A minibinder against a Bacillota flavodoxin-like domain

The starting design is a 64-residue minibinder that lays its strands against the helices and loops of a flavodoxin-like domain-containing protein from Bacillota. Nothing here comes from a binding measurement; all structures and effects are predicted.

Target sequence: MKYAIVYSSITGNTKKLAESIKNKITECYFGNPSDEALSADTIFLGFWAAKNSCSADVQSFIEKLSGKKLFIFGTAGYNNTKEYFEEILSNVKSHVPSSNTIIGTYMCQGKVSDTKQDMIKKDNAEMYKAIKDNLAESERHPNEDDIKALISEIEKSNL

Starting binder: QSEPRYYFFSVDGKMYLAVKDNGKPALYEVIDDPPYVSFKPIPADAKLSGKLAKKYKKALDLLQ

In silico complex, binder last:
Amino acid sequence: MKYAIVYSSITGNTKKLAESIKNKITECYFGNPSDEALSADTIFLGFWAAKNSCSADVQSFIEKLSGKKLFIFGTAGYNNTKEYFEEILSNVKSHVPSSNTIIGTYMCQGKVSDTKQDMIKKDNAEMYKAIKDNLAESERHPNEDDIKALISEIEKSNL
Amino acid sequence: QSEPRYYFFSVDGKMYLAVKDNGKPALYEVIDDPPYVSFKPIPADAKLSGKLAKKYKKALDLLQ
Repeated sequence: MKYAIVYSSITGNTKKLAESIKNKITECYFGNPSDEALSADTIFLGFWAAKNSCSADVQSFIEKLSGKKLFIFGTAGYNNTKEYFEEILSNVKSHVPSSNTIIGTYMCQGKVSDTKQDMIKKDNAEMYKAIKDNLAESERHPNEDDIKALISEIEKSNL
Repeated sequence: QSEPRYYFFSVDGKMYLAVKDNGKPALYEVIDDPPYVSFKPIPADAKLSGKLAKKYKKALDLLQ
């Protein structure tokens, strides 16, 4: 098979991005990390930020990749700045074996759940004051503009 | 407002948050264990590794 869309998602943020790619690419693997996806030449890999990187299932899948074209996309909730996303992407890219070619990347903000926002507020009110406006902004992400930017980056990547 | 009041960064696989509150800096280790998250304060007098101290100073410069 030519393409695979491989993603991990807990609260649906990353799944929303993966589904937007699926709408553009028919006849591909679409789902969680699986050895079935290793037959594809080009892999769209989706992650959510776990400990400023990716989850263990995504990391294990990345480490199996050899000679692939890889487009890496992801979501993170605590900030929406270029510096924040670049830091996370750098950590995820460090897991990619050198035989693979990273043809593009994209990150956007994803919704921080109401439950997690409440935990932050109760646990550390001072820190909550510092980030509350960004947590409020996360409620609007991923949105249509984020999806348009993702598709634009994919189109630039010379599949 | 557009200027940052906080900065998330990582050192050796650990996540940190630098903030300024009324000009006073604070550093937190971010323990993100979904669905849970906590922010563990690092005491102002804690001895930081050289790499952490360097990134923290850089983060604080961005917040001024």

Binder F8 and M15 rest on target Y78, while binder L17, Y28, V37 and F39 cover a patch around target I120 and M127. Salt bridges join binder D32 to target K116 and binder K55 to target E87. Every replacement is made in the binder, and each trial is compared with the parent sequence, the best design so far.

Suppose F8L/D32N were introduced. What would happen to binding? It would probably weaken. In the parent, F8 on the first strand packs against target Y78 and Y84, and D32 on the third hydrogen-bonds to target Y78 and pairs with K116. The variant cannot be placed reliably, so either the lost ring or the lost charge could be responsible.

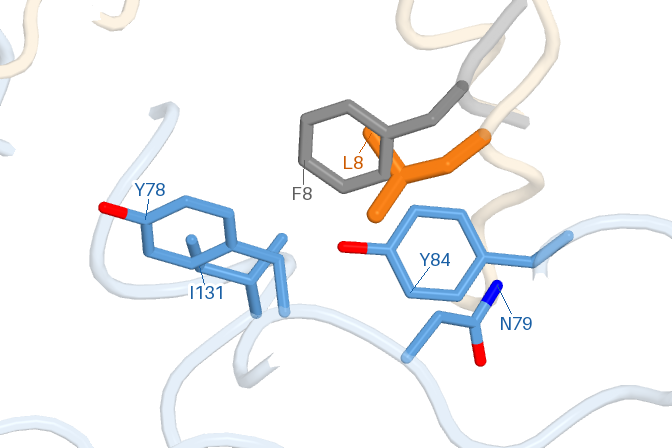
F8L beside target Y78, N79, Y84 and I131, with the old side chain gray, the new one orange and target residues blue. Each close-up shows one of several predicted models, with close polar atoms joined by dashes; the text counts only contacts that most of the models share.

Does P35L make the binder stickier? Yes, it is predicted to be stickier. The loop proline only grazes target K116 and M119, and leucine adds just a light touch on T115. Nearby, binder D32 gains packing on target Y78 and the D33 backbone bonds to target K116, suggesting that the loop settles better without the rigid proline. P35L is kept.

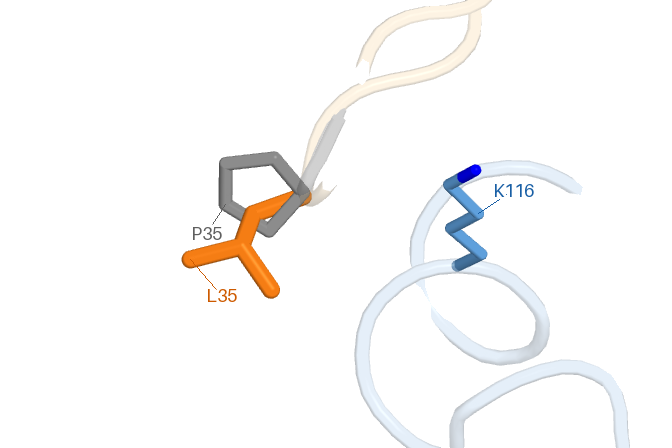
P35L near target K116.

In the computational model, does S2W/Y28L tighten or loosen the complex? It loosens it. S2, in a loop, has no lasting target contact, while Y28 on the third strand lies against target M127. Methionine packs well on aromatic rings, so leucine may be a poorer partner, but the variant's position is uncertain and the tryptophan could also matter.

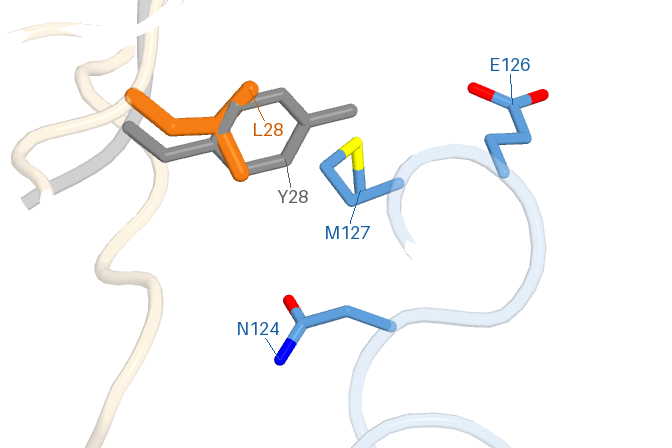
Y28L near target N124, E126 and M127.

Is Y6F/D33Y worse at binding than the parent sequence? No, it is predicted to be better. On the first strand, F6 gives up the tyrosine's hydrogen bonds to target Y78, N79 and N134, yet still packs against N79, A130, I131 and N134. Y33 keeps the backbone bond to target K116 and adds packing on K51. The hydroxyl at position 6 seems dispensable, though neither replacement can be credited alone. Both are kept.

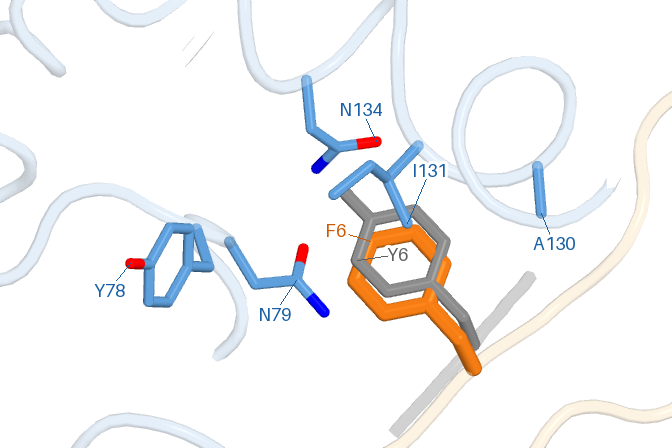
Y6F among target Y78, N79, A130, I131 and N134.

Is F9Y neutral for binding? No, it is predicted to be severely detrimental. F9, on the first strand, only brushes target N52 and E87, and the tyrosine variant finds no dependable binding position. Such light contacts do not explain the loss; perhaps the added hydroxyl disturbs the binder's own packing.

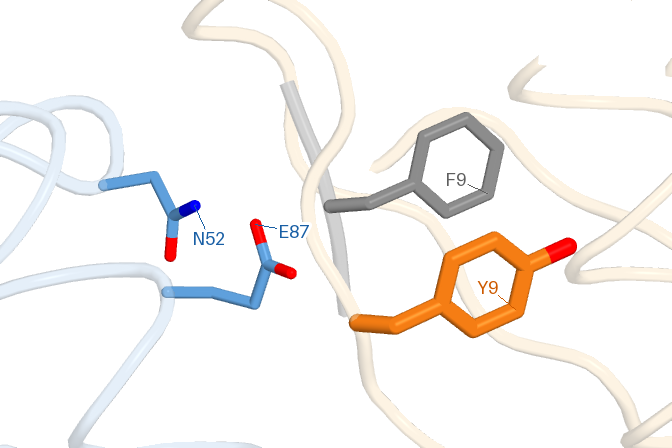
F9Y near target N52 and E87.

Is V19L a stronger binder than the parent sequence? No, it is predicted to be much weaker. On the second strand, valine skims target A130, whereas leucine presses on M127, and binder P4 loses its contact with target A130. The longer side chain may shift how the sheet sits.

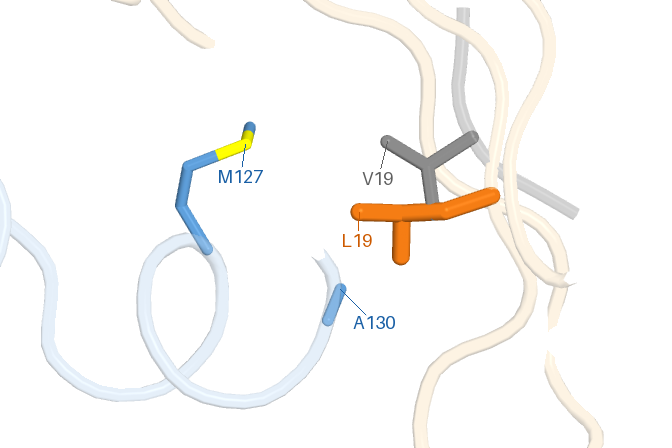
V19L beside target M127 and A130.

What would happen to binding with F9Y/A44P? It would probably weaken sharply. A44 lies in a loop with no steady hold on the target, and again no reliable complex emerges. F9Y alone could account for this, so little is learned about the proline.

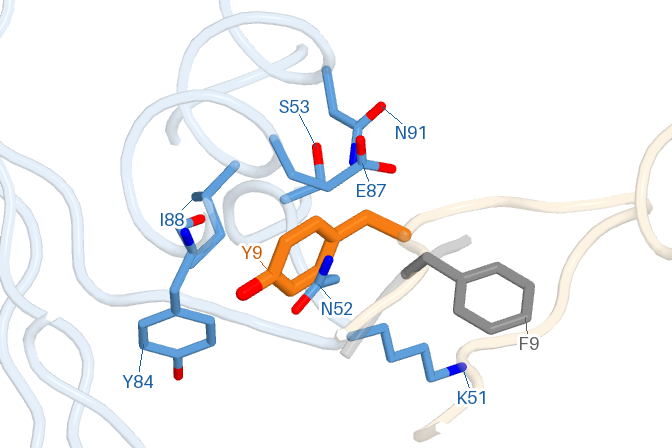
F9Y, laid onto the earlier design's pose, near target N52, Y84, E87 and N91.

Does F9Y/V37I make the binder stickier? No, it is predicted to be far less sticky. Y9 grazes the same target residues as F9. On the fourth strand, I37 retains valine's contacts with target K116 and I120 and also reaches Y78. Nothing in these contacts explains the drop, leaving F9Y the likelier cause.

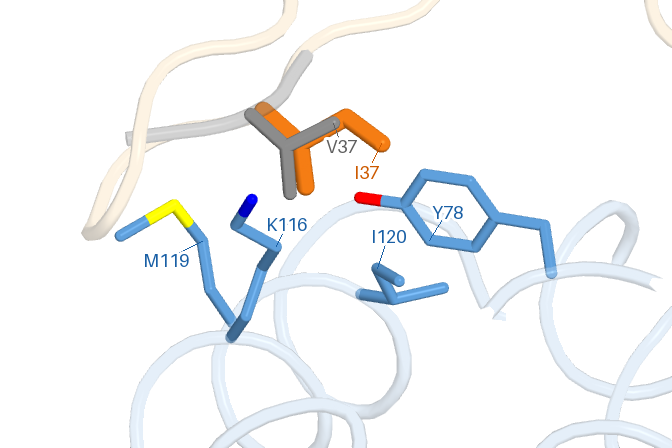
V37I among target Y78, K116, M119 and I120.

Does F9Y/M15A tighten or loosen the modelled complex? It loosens it. M15, on the second strand, spans target K51, N52 and Y78, while the short alanine reaches only K51. Y9 still makes only glancing contact. The loss is milder than with F9Y alone, for reasons the contacts do not reveal.

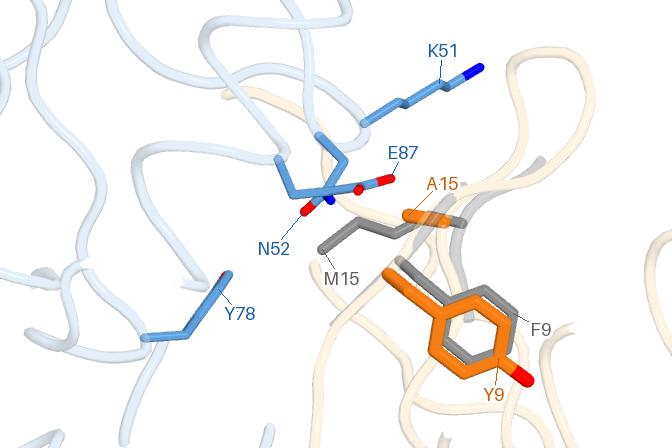
F9Y/M15A near target K51, N52, Y78 and E87.

Is M15A/L63A worse at binding than the parent sequence? Yes, it is predicted to be worse. A15 lets go of target N52 and Y78 and hardly meets K51. Position 63, near the binder's end, has no steady target contact either way, so the lost packing at position 15 is the more plausible cause.

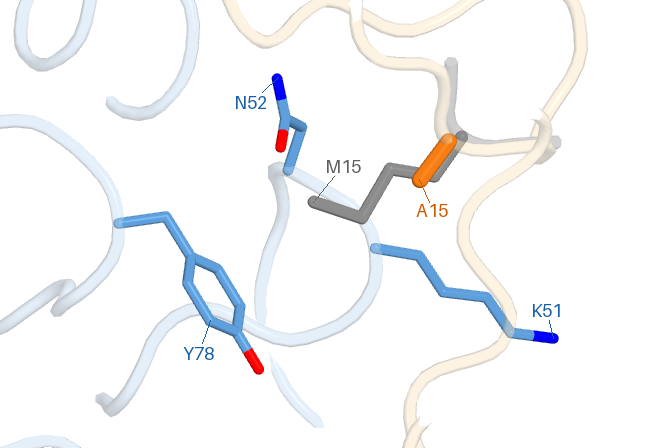
M15A beside target K51, N52 and Y78.

Is V37I/L63A neutral for binding? No, it is predicted to be beneficial. Isoleucine extends valine's packing on target K116 and I120 to Y78 and M119, and the binder's F8 backbone gains a hydrogen bond to target N79. A63 stays clear of the target. The extra carbon at position 37 plausibly fills a greasy hollow, although it is not tested alone. Both replacements are kept.

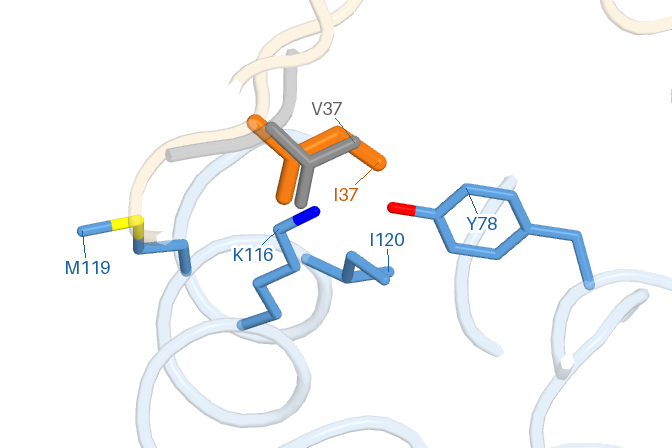
V37I among target Y78, K116, M119 and I120.

Is M15L a stronger binder than the parent sequence? Yes, the model expects it to be stronger. Leucine covers target K51, N52 and Y78 just as methionine does, and binder F6 recovers contacts with target N79 and A130 that lapsed in the previous trial. Being less flexible, leucine may fill this space at a lower cost in lost motion. M15L is kept.

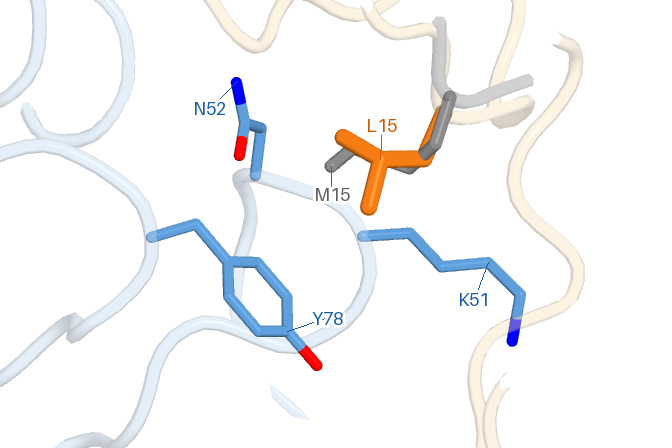
M15L against target K51, N52 and Y78.

Suppose L27F/K55R were introduced. How would binding respond? It would probably weaken. Position 27, on the third strand, makes no lasting target contact with either side chain, and R55 on the helix preserves lysine's salt bridge to target E87. The contacts leave this loss unexplained.

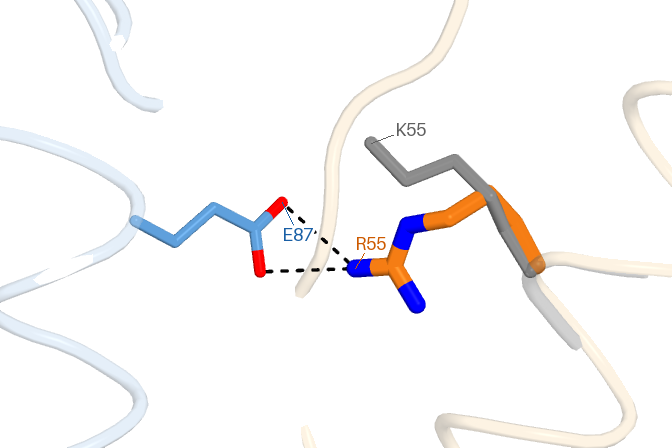
K55R beside target E87.

Does F9Y/L15A make the binder stickier? No, it is predicted to be much less sticky. A15 keeps target K51 but loses leucine's packing on N52 and Y78, while Y9 only skims N52 and E87. Both replacements have accompanied earlier losses, and both may contribute.

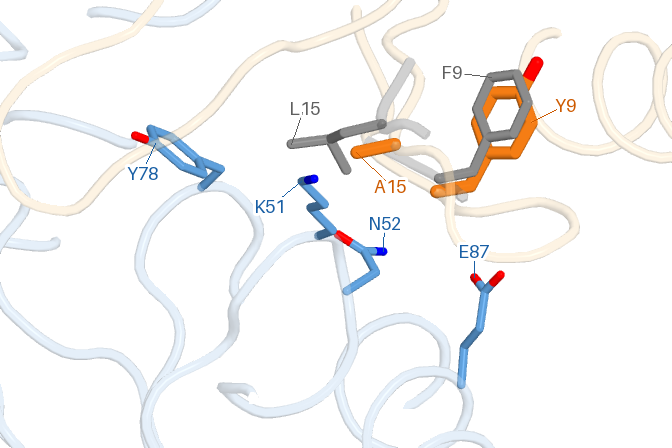
F9Y/L15A near target K51, N52, Y78 and E87.

In the model, does F9Y/S38K tighten or loosen the complex? It loosens it greatly. On the fourth strand, serine lightly touches target D123, but lysine forms no steady contact, despite the opposite charges. Y9 adds no new contact, and its known cost obscures any effect of the lysine.

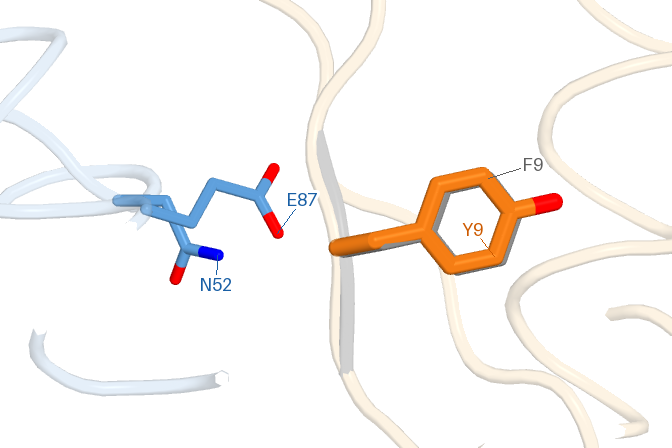
F9Y near target N52 and E87.

Is F8D/Y33H worse at binding than the parent sequence? Yes, it is predicted to be far worse. F8 packs on target Y78 and I131 and bonds through its backbone to N79; aspartate loses all of this and merely brushes N52. H33 keeps the backbone bond to target K116. A small charged group in place of a ring at a hydrophobic site is the likelier culprit.

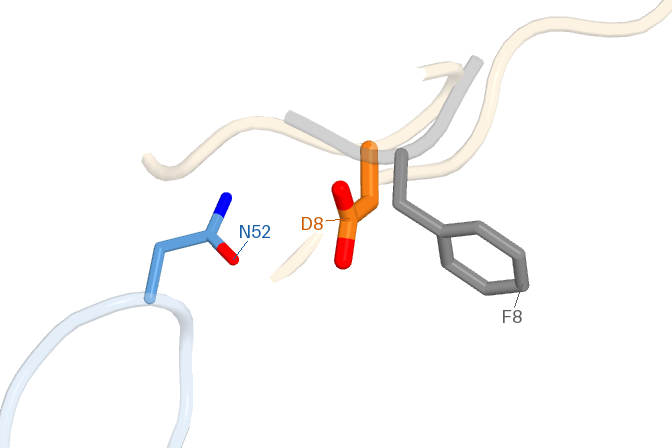
F8D near target N52, with the old binder laid onto the new pose.

Is F6I/L62M neutral for binding? No, it is predicted to be strongly detrimental. I6 holds on to target I131 and N134 but loses N79 and A130, and neighboring binder Y7 loses its bonds to the backbone of target E83 and Y84. On the helix, M62 packs on target E83 as leucine does. This points toward the missing ring at position 6, without isolating it.

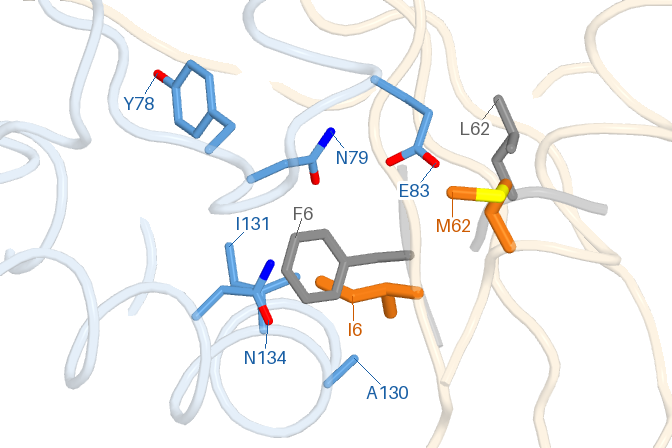
F6I/L62M near target Y78, N79, E83, A130, I131 and N134.

The best design carries Y6F/M15L/D33Y/P35L/V37I/L63A. It is predicted to bind far better than the start, with a confidently modelled interface.

Final binder: QSEPRFYFFSVDGKLYLAVKDNGKPALYEVIDYPLYISFKPIPADAKLSGKLAKKYKKALDLAQ

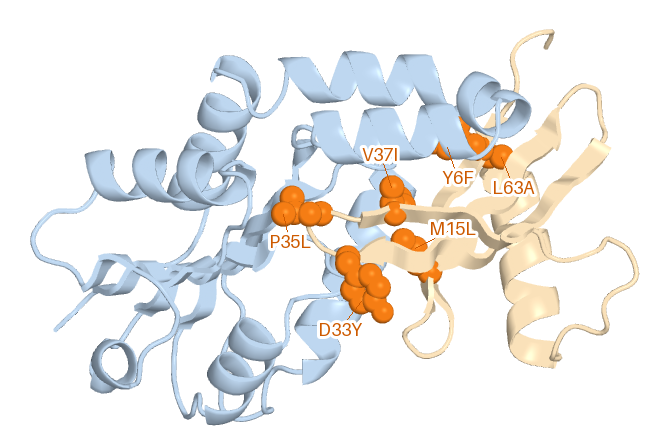
The final complex, with the target pale blue, the binder pale orange and side chains that differ from the start as orange spheres.

Against this target, the predictions favor broad hydrophobic packing around target Y78 and along target I120, M127 and I131. They favor phenylalanine at binder positions 6 and 8, leucine at 15 and, with less certainty, isoleucine at 37, along with leucine over proline at loop position 35. Binder L17, Y28 and F39 cover target M127 from the start to the final design, and the salt bridges from binder D32 to target K116 and binder K55 to target E87 also persist, though none is tested alone.

The predictions disfavor tyrosine at binder position 9 and leucine in place of valine at 19, even though the original residues hardly contact the target. Judging from combined replacements, they also argue against removing the rings at 6, 8 or 28 and against shrinking position 15 to alanine.